Interviewer: The target is a restriction endonuclease from an unclassified Bacillus, possibly just one domain of it: MKVYKEKQHFYKMDHRSFEYYAAAFLQLTRGLKTHVTKQGRDGGKDIVAYDGKEPIYVEVKHWKGNVGRPAIQKLEGAMSADRVKRGYFITSSGFTKDALEYANKTNITLIDGNELIRHMHL

The starting minibinder is: DEAYRLAKMLLLRLIPLMVAIEEAQKKNPSKELKDMEEEAEKLFNEVMDNMSNEEVLKKIYAEMKKLRKEFMQ

Predicted starting complex, target first:
Amino acid sequence: MKVYKEKQHFYKMDHRSFEYYAAAFLQLTRGLKTHVTKQGRDGGKDIVAYDGKEPIYVEVKHWKGNVGRPAIQKLEGAMSADRVKRGYFITSSGFTKDALEYANKTNITLIDGNELIRHMHL
Amino acid sequence: DEAYRLAKMLLLRLIPLMVAIEEAQKKNPSKELKDMEEEAEKLFNEVMDNMSNEEVLKKIYAEMKKLRKEFMQ
């Protein structure tokens, strides 16, 4: 019940506010240093994240539909091109089975709406 | 431990305030609301930069309360 209501709240949140929520989540739960960029269109990188001096790529999708494998592959490609070793993909909803299976072969950690709710609830 | 707890509470209060200010700015744009929006974003980033510093976090908390009061006027 409560988790279901909070997922609907994420859907009503604007994209920029969701970016702030995602950045806070990563710092609180993963110990990353995160910063939300002012313009929110930094080549698809609206959050700057670091583990110490190590850059971490973060992708955020704020929408109702499940994220598919192609989105994960795109993030992996960007990480490879820039020699970034780890990434996070965060969504307000969920991931398809194919996305989950593919991500297990990568250094990309998937975080869905249910996980966001569980860790940010007071 | 206490700093972490305070940081979490601050972030959870700041995000709704930021959303409220942004919604107000979209409906009735003004320099005052634009300034409040920028201040809210600054405070959020300061919390993120100081999550282990309880003294700084207490100062940010006071600043957030002031901003909230200004917005609710």

Designer: All structures and binding changes here are a computational model's predictions, not observations.

Interviewer: The first variant is E38Q, in the binder's second helix, where the glutamate has no stable contact with the target. What happens?

Designer: Predicted binding is essentially unchanged. The glutamine makes no lasting contact either, so this charge seems to matter little. The starting sequence remains the working design.

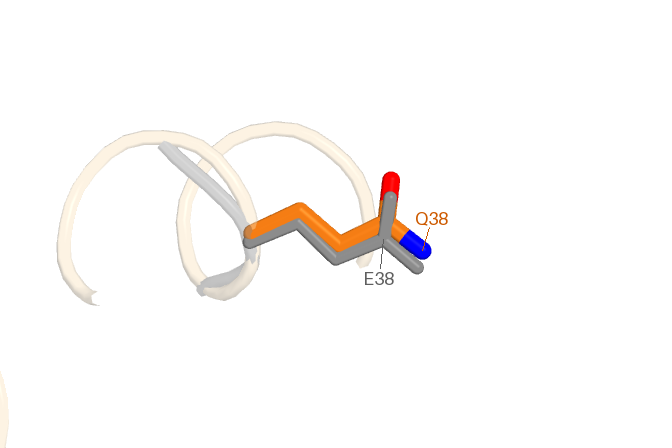
E38Q, with the old binder overlaid on the new pose and no target residue near enough to draw; close-ups show the old side chain in gray, the new in orange and target residues in blue. Here and below, any dashes link polar atoms that lie close in one sampled model; a bond that most other predictions lack is treated as absent in the text.

Interviewer: What about F44Y, in the same helix? The phenylalanine lies against the target's Y20 and A24.

Designer: That is predicted to strengthen binding, and it joins the working design. The tyrosine still rests on Y20, though no longer on A24. Elsewhere, binder K8 and V19 gain contacts with target M120 and S17, and binder D49 forms a salt bridge with target K33. Tyrosine keeps the aromatic ring and adds a hydroxyl, so a small change in how the binder sits may explain the gain.

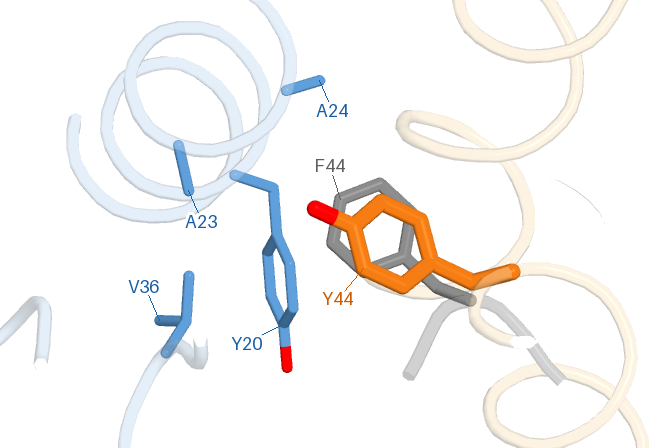
F44Y with target residues Y20, A23, A24 and V36.

Interviewer: Further along that helix, E46 has no regular partner on the target. How does E46Q fare?

Designer: It is level by the score and is not kept. Q46 finds no partner either. Binder Y44 shows a hydrogen bond to the backbone of target Y20, but that brings no evident advantage.

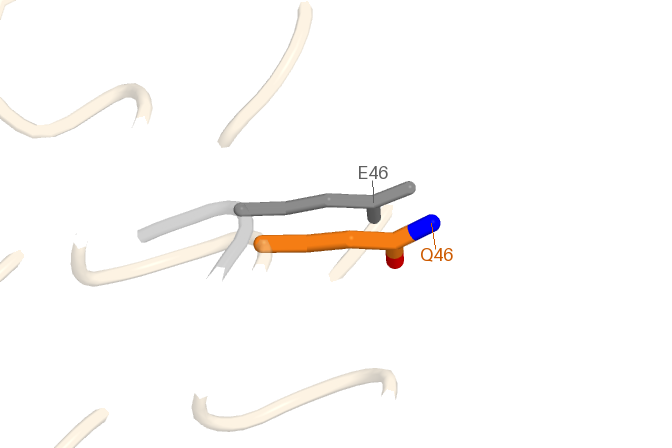
E46Q, with no target residue close enough to show.

Interviewer: In the first helix, L12 touches the target's Y21. What does L12Q do?

Designer: It leaves predicted binding about where it was, so leucine stays. Q12 hydrogen-bonds to the backbone of target M120, and its own backbone bonds to Y21, while binder K8 loses touch with M120. The polar contacts may roughly repay the lost hydrophobic packing.

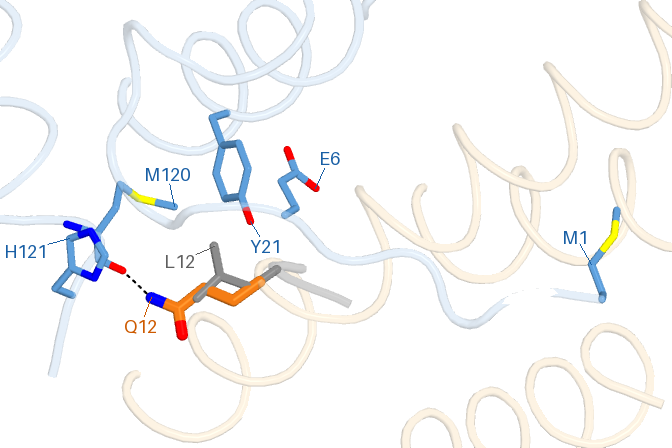
L12Q with target residues M1, E6, Y21, M120 and H121.

Interviewer: One helical turn on, I15 nestles against target S17, Y20 and Y21. And with I15V?

Designer: The model sees no real difference, and the working design keeps isoleucine. Valine reaches the same residues. It is also branched and hydrophobic, just one carbon smaller, which probably lets it fill the same space adequately.

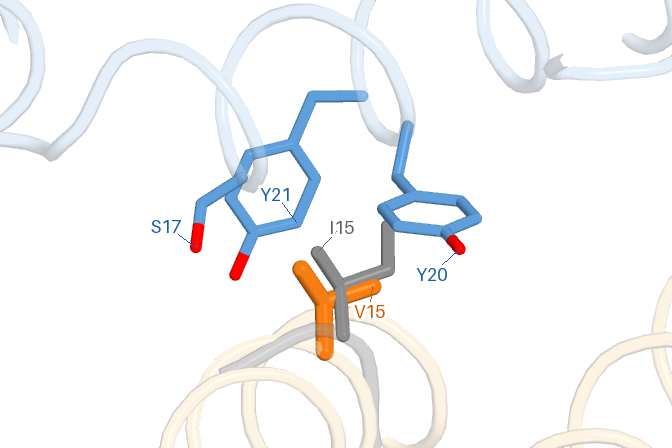
I15V with target residues S17, Y20 and Y21.

Interviewer: N28G changes a binder loop residue that makes no consistent target contact. What is the result?

Designer: Neither superior nor inferior by the score, so it is set aside. Glycine makes no contact either. Binder K8 leaves target M120 and binder E41 loses a salt bridge with target K38, suggesting that those links are dispensable.

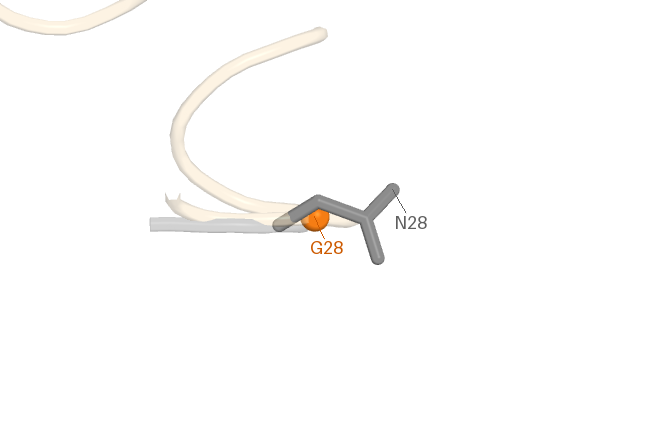
N28G, with no target residue within drawing range.

Interviewer: How about I15Y, replacing the isoleucine that meets target S17, Y20 and Y21?

Designer: It is predicted to impair binding severely and is dropped. The model cannot place the binder reliably, so there are no new contacts to trust. A likely reason is that tyrosine's large ring does not fit the space beside the target's own tyrosines.

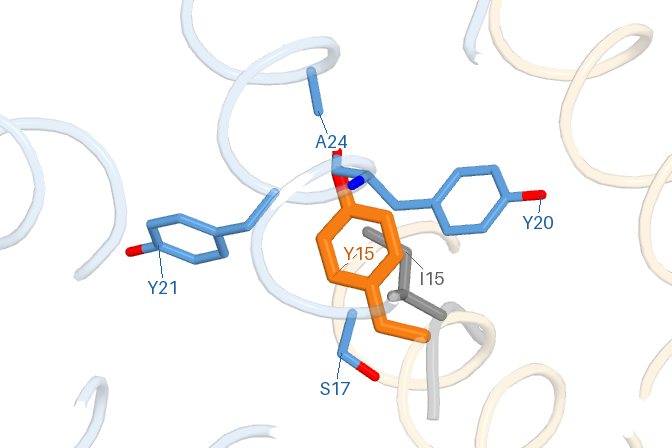
I15Y with target residues S17, Y20, Y21 and A24.

Interviewer: Also in the first helix, V19 presses against target R16, S17 and Y20. What comes of V19A?

Designer: This variant is far superior by the score and becomes the working design. Alanine only grazes target D14 and S17. Binder K8 gains contact with target L28, and binder E41 hydrogen-bonds to Y20 while losing its bridge to K38. My inference is that valine crowds this spot, and a smaller side chain lets the helices settle better. The gain comes even though binder E22 now lies near the similarly negative D14.

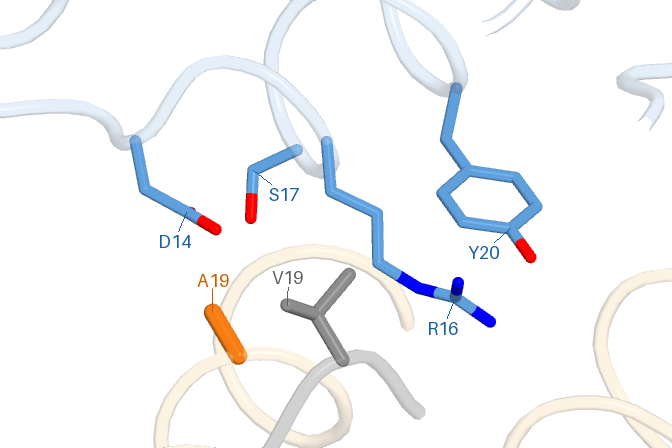
V19A with target residues D14, R16, S17 and Y20.

Interviewer: A62 is in the binder's third helix, without any steady hold on the target. Does A62G matter?

Designer: Not appreciably for predicted binding, and it is not adopted. Glycine is likewise out of contact. It generally makes helices less stable, but no cost shows here.

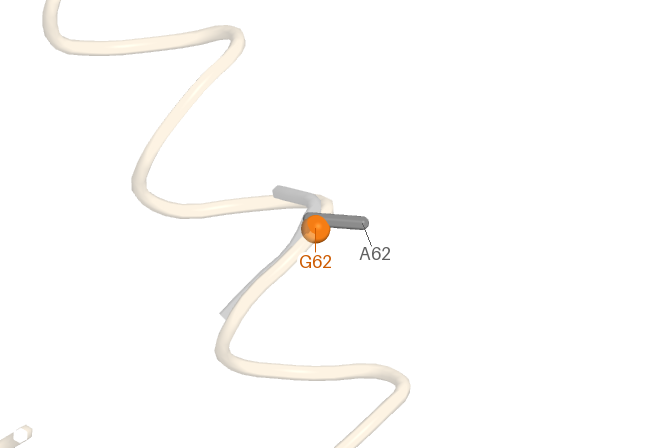
A62G, with no target residue nearby to draw.

Interviewer: E37K reverses a charge in the second helix, where the glutamate has no persistent target contact. How does it compare?

Designer: Binding is predicted to improve, so K37 enters the working design. The lysine has no persistent contact either. Binder E22 now rests against target D14, and binder Y44 hydrogen-bonds to the backbone of target A24, while binder K8 and L12 shed some contacts. These shifts give no clear explanation. Possibly a positive charge eases repulsion between the acidic binder surface and nearby D14.

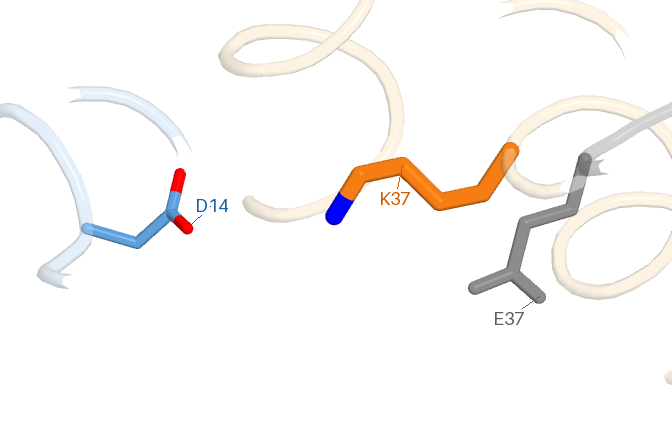
E37K with target residue D14.

Interviewer: In this working design, I15 sits against target Y20 and Y21. What does I15A give?

Designer: A large predicted weakening of binding, so isoleucine is retained. No dependable bound arrangement emerges. Alanine probably leaves a gap against the two rings. With valine tolerated and tyrosine not, the position seems to need a medium-sized hydrophobic side chain.

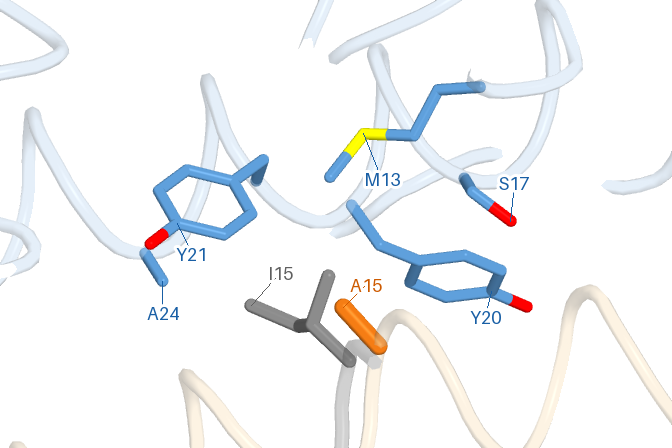
I15A with target residues M13, S17, Y20, Y21 and A24.

Interviewer: M48, in the second helix, contacts target A23, A24, Q27 and T34, and its backbone hydrogen-bonds to Q27. What about M48Y?

Designer: It is far inferior by the score and is discarded. The binder's position becomes too uncertain to read contacts from. Methionine can bend to follow the surface around those small alanines, whereas a rigid, broader ring presumably cannot.

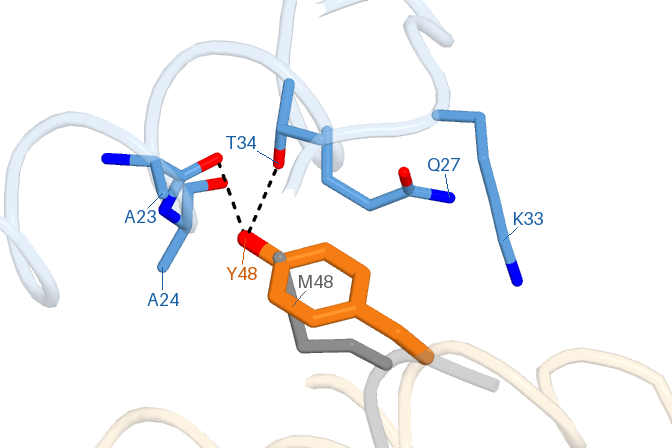
M48Y with target residues A23, A24, Q27, K33 and T34.

Interviewer: E46Q returns, now alongside A19 and K37, with the binder's glutamate still lacking a stable target contact. What happens in this setting?

Designer: Again predicted binding hardly moves, and E46 stays. The glutamine does not engage the target, so this charge looks unimportant in both backgrounds.

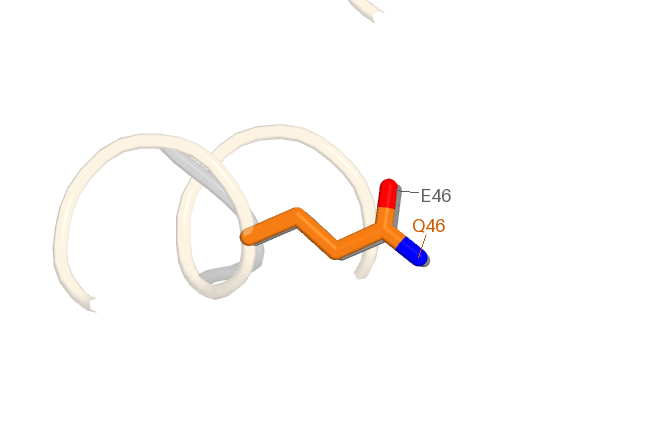
E46Q, with no target residue close enough to appear.

Interviewer: Early in the first helix, binder Y4 leans on target L28 and hydrogen-bonds to its backbone. What is the effect of Y4F?

Designer: The two are comparable by the score, and tyrosine remains. Phenylalanine keeps the packing but has no hydroxyl for the bond. Binder E41 gains a salt bridge with target R16, and binder M51 loses contact with target Q27. The ring may matter more than its hydroxyl.

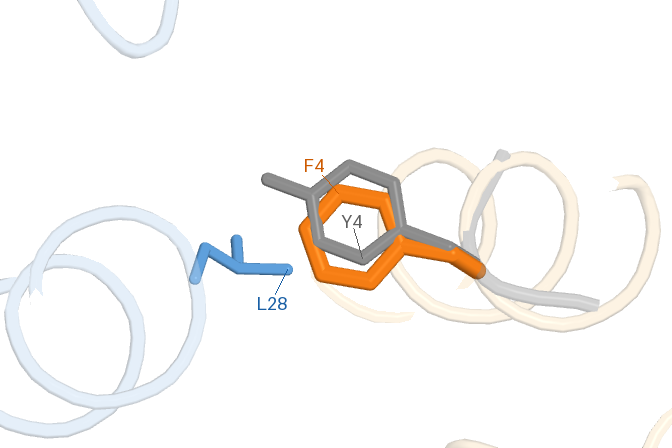
Y4F with target residue L28.

Interviewer: M9, in that same helix, touches L122 at the target's C-terminus. How does M9V do?

Designer: It makes no notable difference to predicted binding and is not carried forward. Valine still reaches L122, so a shorter hydrophobic side chain apparently suffices.

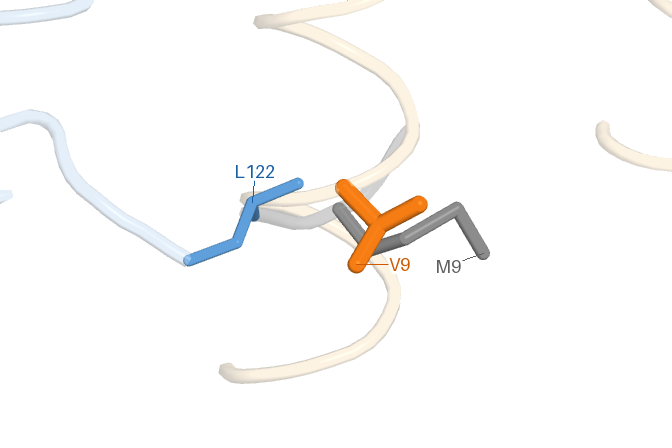
M9V with target residue L122.

Interviewer: In the loop after the second helix, M51 lies across target Q27 and L28. What follows from M51T?

Designer: The mutation is predicted to weaken binding, so methionine stays. Threonine keeps Q27 but loses L28. Binder Y4 and Y44 also lose their hydrogen bonds to the backbone of target L28 and A24, respectively. The short, polar side chain probably cannot cover the leucine, loosening this end of the interface.

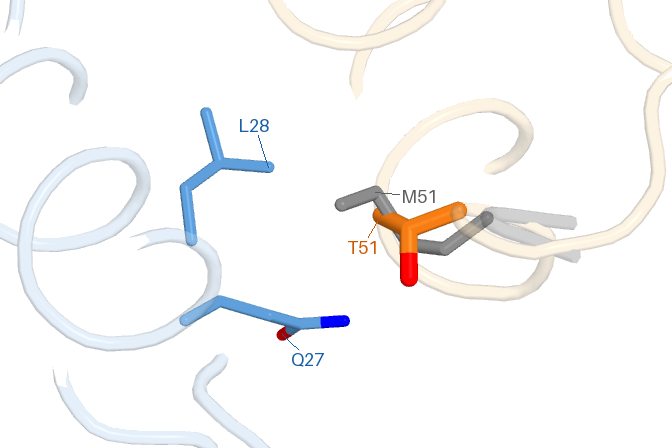
M51T with target residues Q27 and L28.

Interviewer: Binder D49, in the second helix, has that salt bridge with target K33. What does D49Q change?

Designer: Little in predicted binding, and the working design is unaltered. Glutamine only brushes K33. The backbone of binder A19 gains a hydrogen bond to target S17, while binder L11 and M48 lose contact with target A24 and A23, respectively. The bridge seems optional, as exposed salt bridges often are, since water competes for both charges.

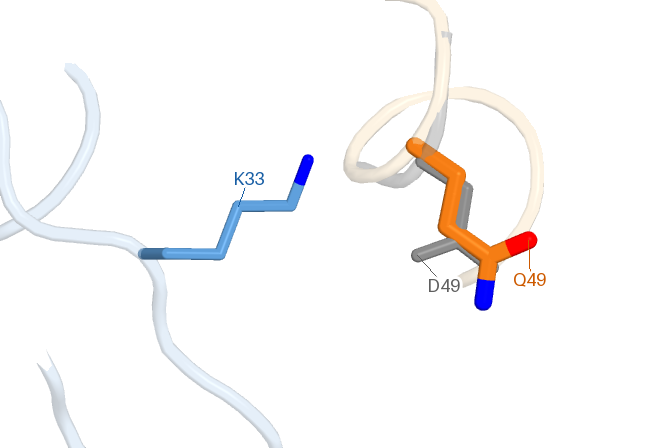
D49Q with target residue K33.

Interviewer: And I15V in the current background, where the isoleucine contacts target Y20 and Y21?

Designer: Once more it is on a par by the score, and it is not adopted. Valine maintains contact with both tyrosines, supporting the idea that either branched side chain fits.

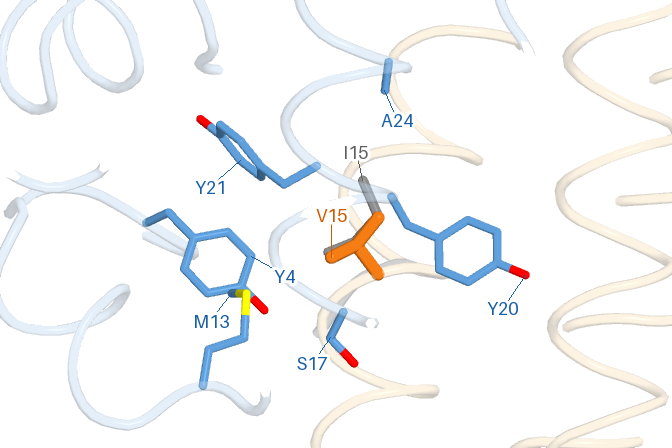
I15V with target residues Y4, M13, S17, Y20, Y21 and A24.

Interviewer: Which design comes out best overall?

Designer: The one carrying F44Y, V19A and E37K. It is far superior to the start by the score, and its interface is predicted with confidence. Its sequence is: DEAYRLAKMLLLRLIPLMAAIEEAQKKNPSKELKDMKEEAEKLYNEVMDNMSNEEVLKKIYAEMKKLRKEFMQ

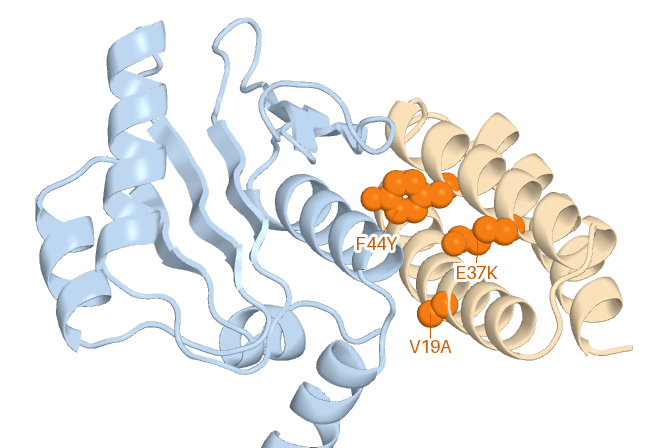
The final complex, with the target in pale blue, the binder in pale orange and side chains that differ from the start as orange spheres.

Interviewer: So what does this target want from a binder?

Designer: The predictions favor two helices covering the largely hydrophobic patch formed by target Y20, Y21, A23, A24, Q27 and L28. At its center, binder position 15 needs a medium, branched side chain, isoleucine or valine. Flexible methionine suits 48 and also 51, where it reaches L28. Tyrosine is preferred at 44, lying against Y20 and, in the final model, hydrogen-bonding to the target's backbone. Position 19 does much better with small alanine than with valine, and lysine is favored over glutamate at 37, for less certain reasons.

Binder L11 and M18 add packing, though neither is varied here. The edges appear more forgiving: either aromatic ring serves at 4, valine at 9 and glutamine at 12 or 49. The predictions argue against bulky rings at 15 or 48, against shrinking 15 to alanine, and against a short, polar residue at 51.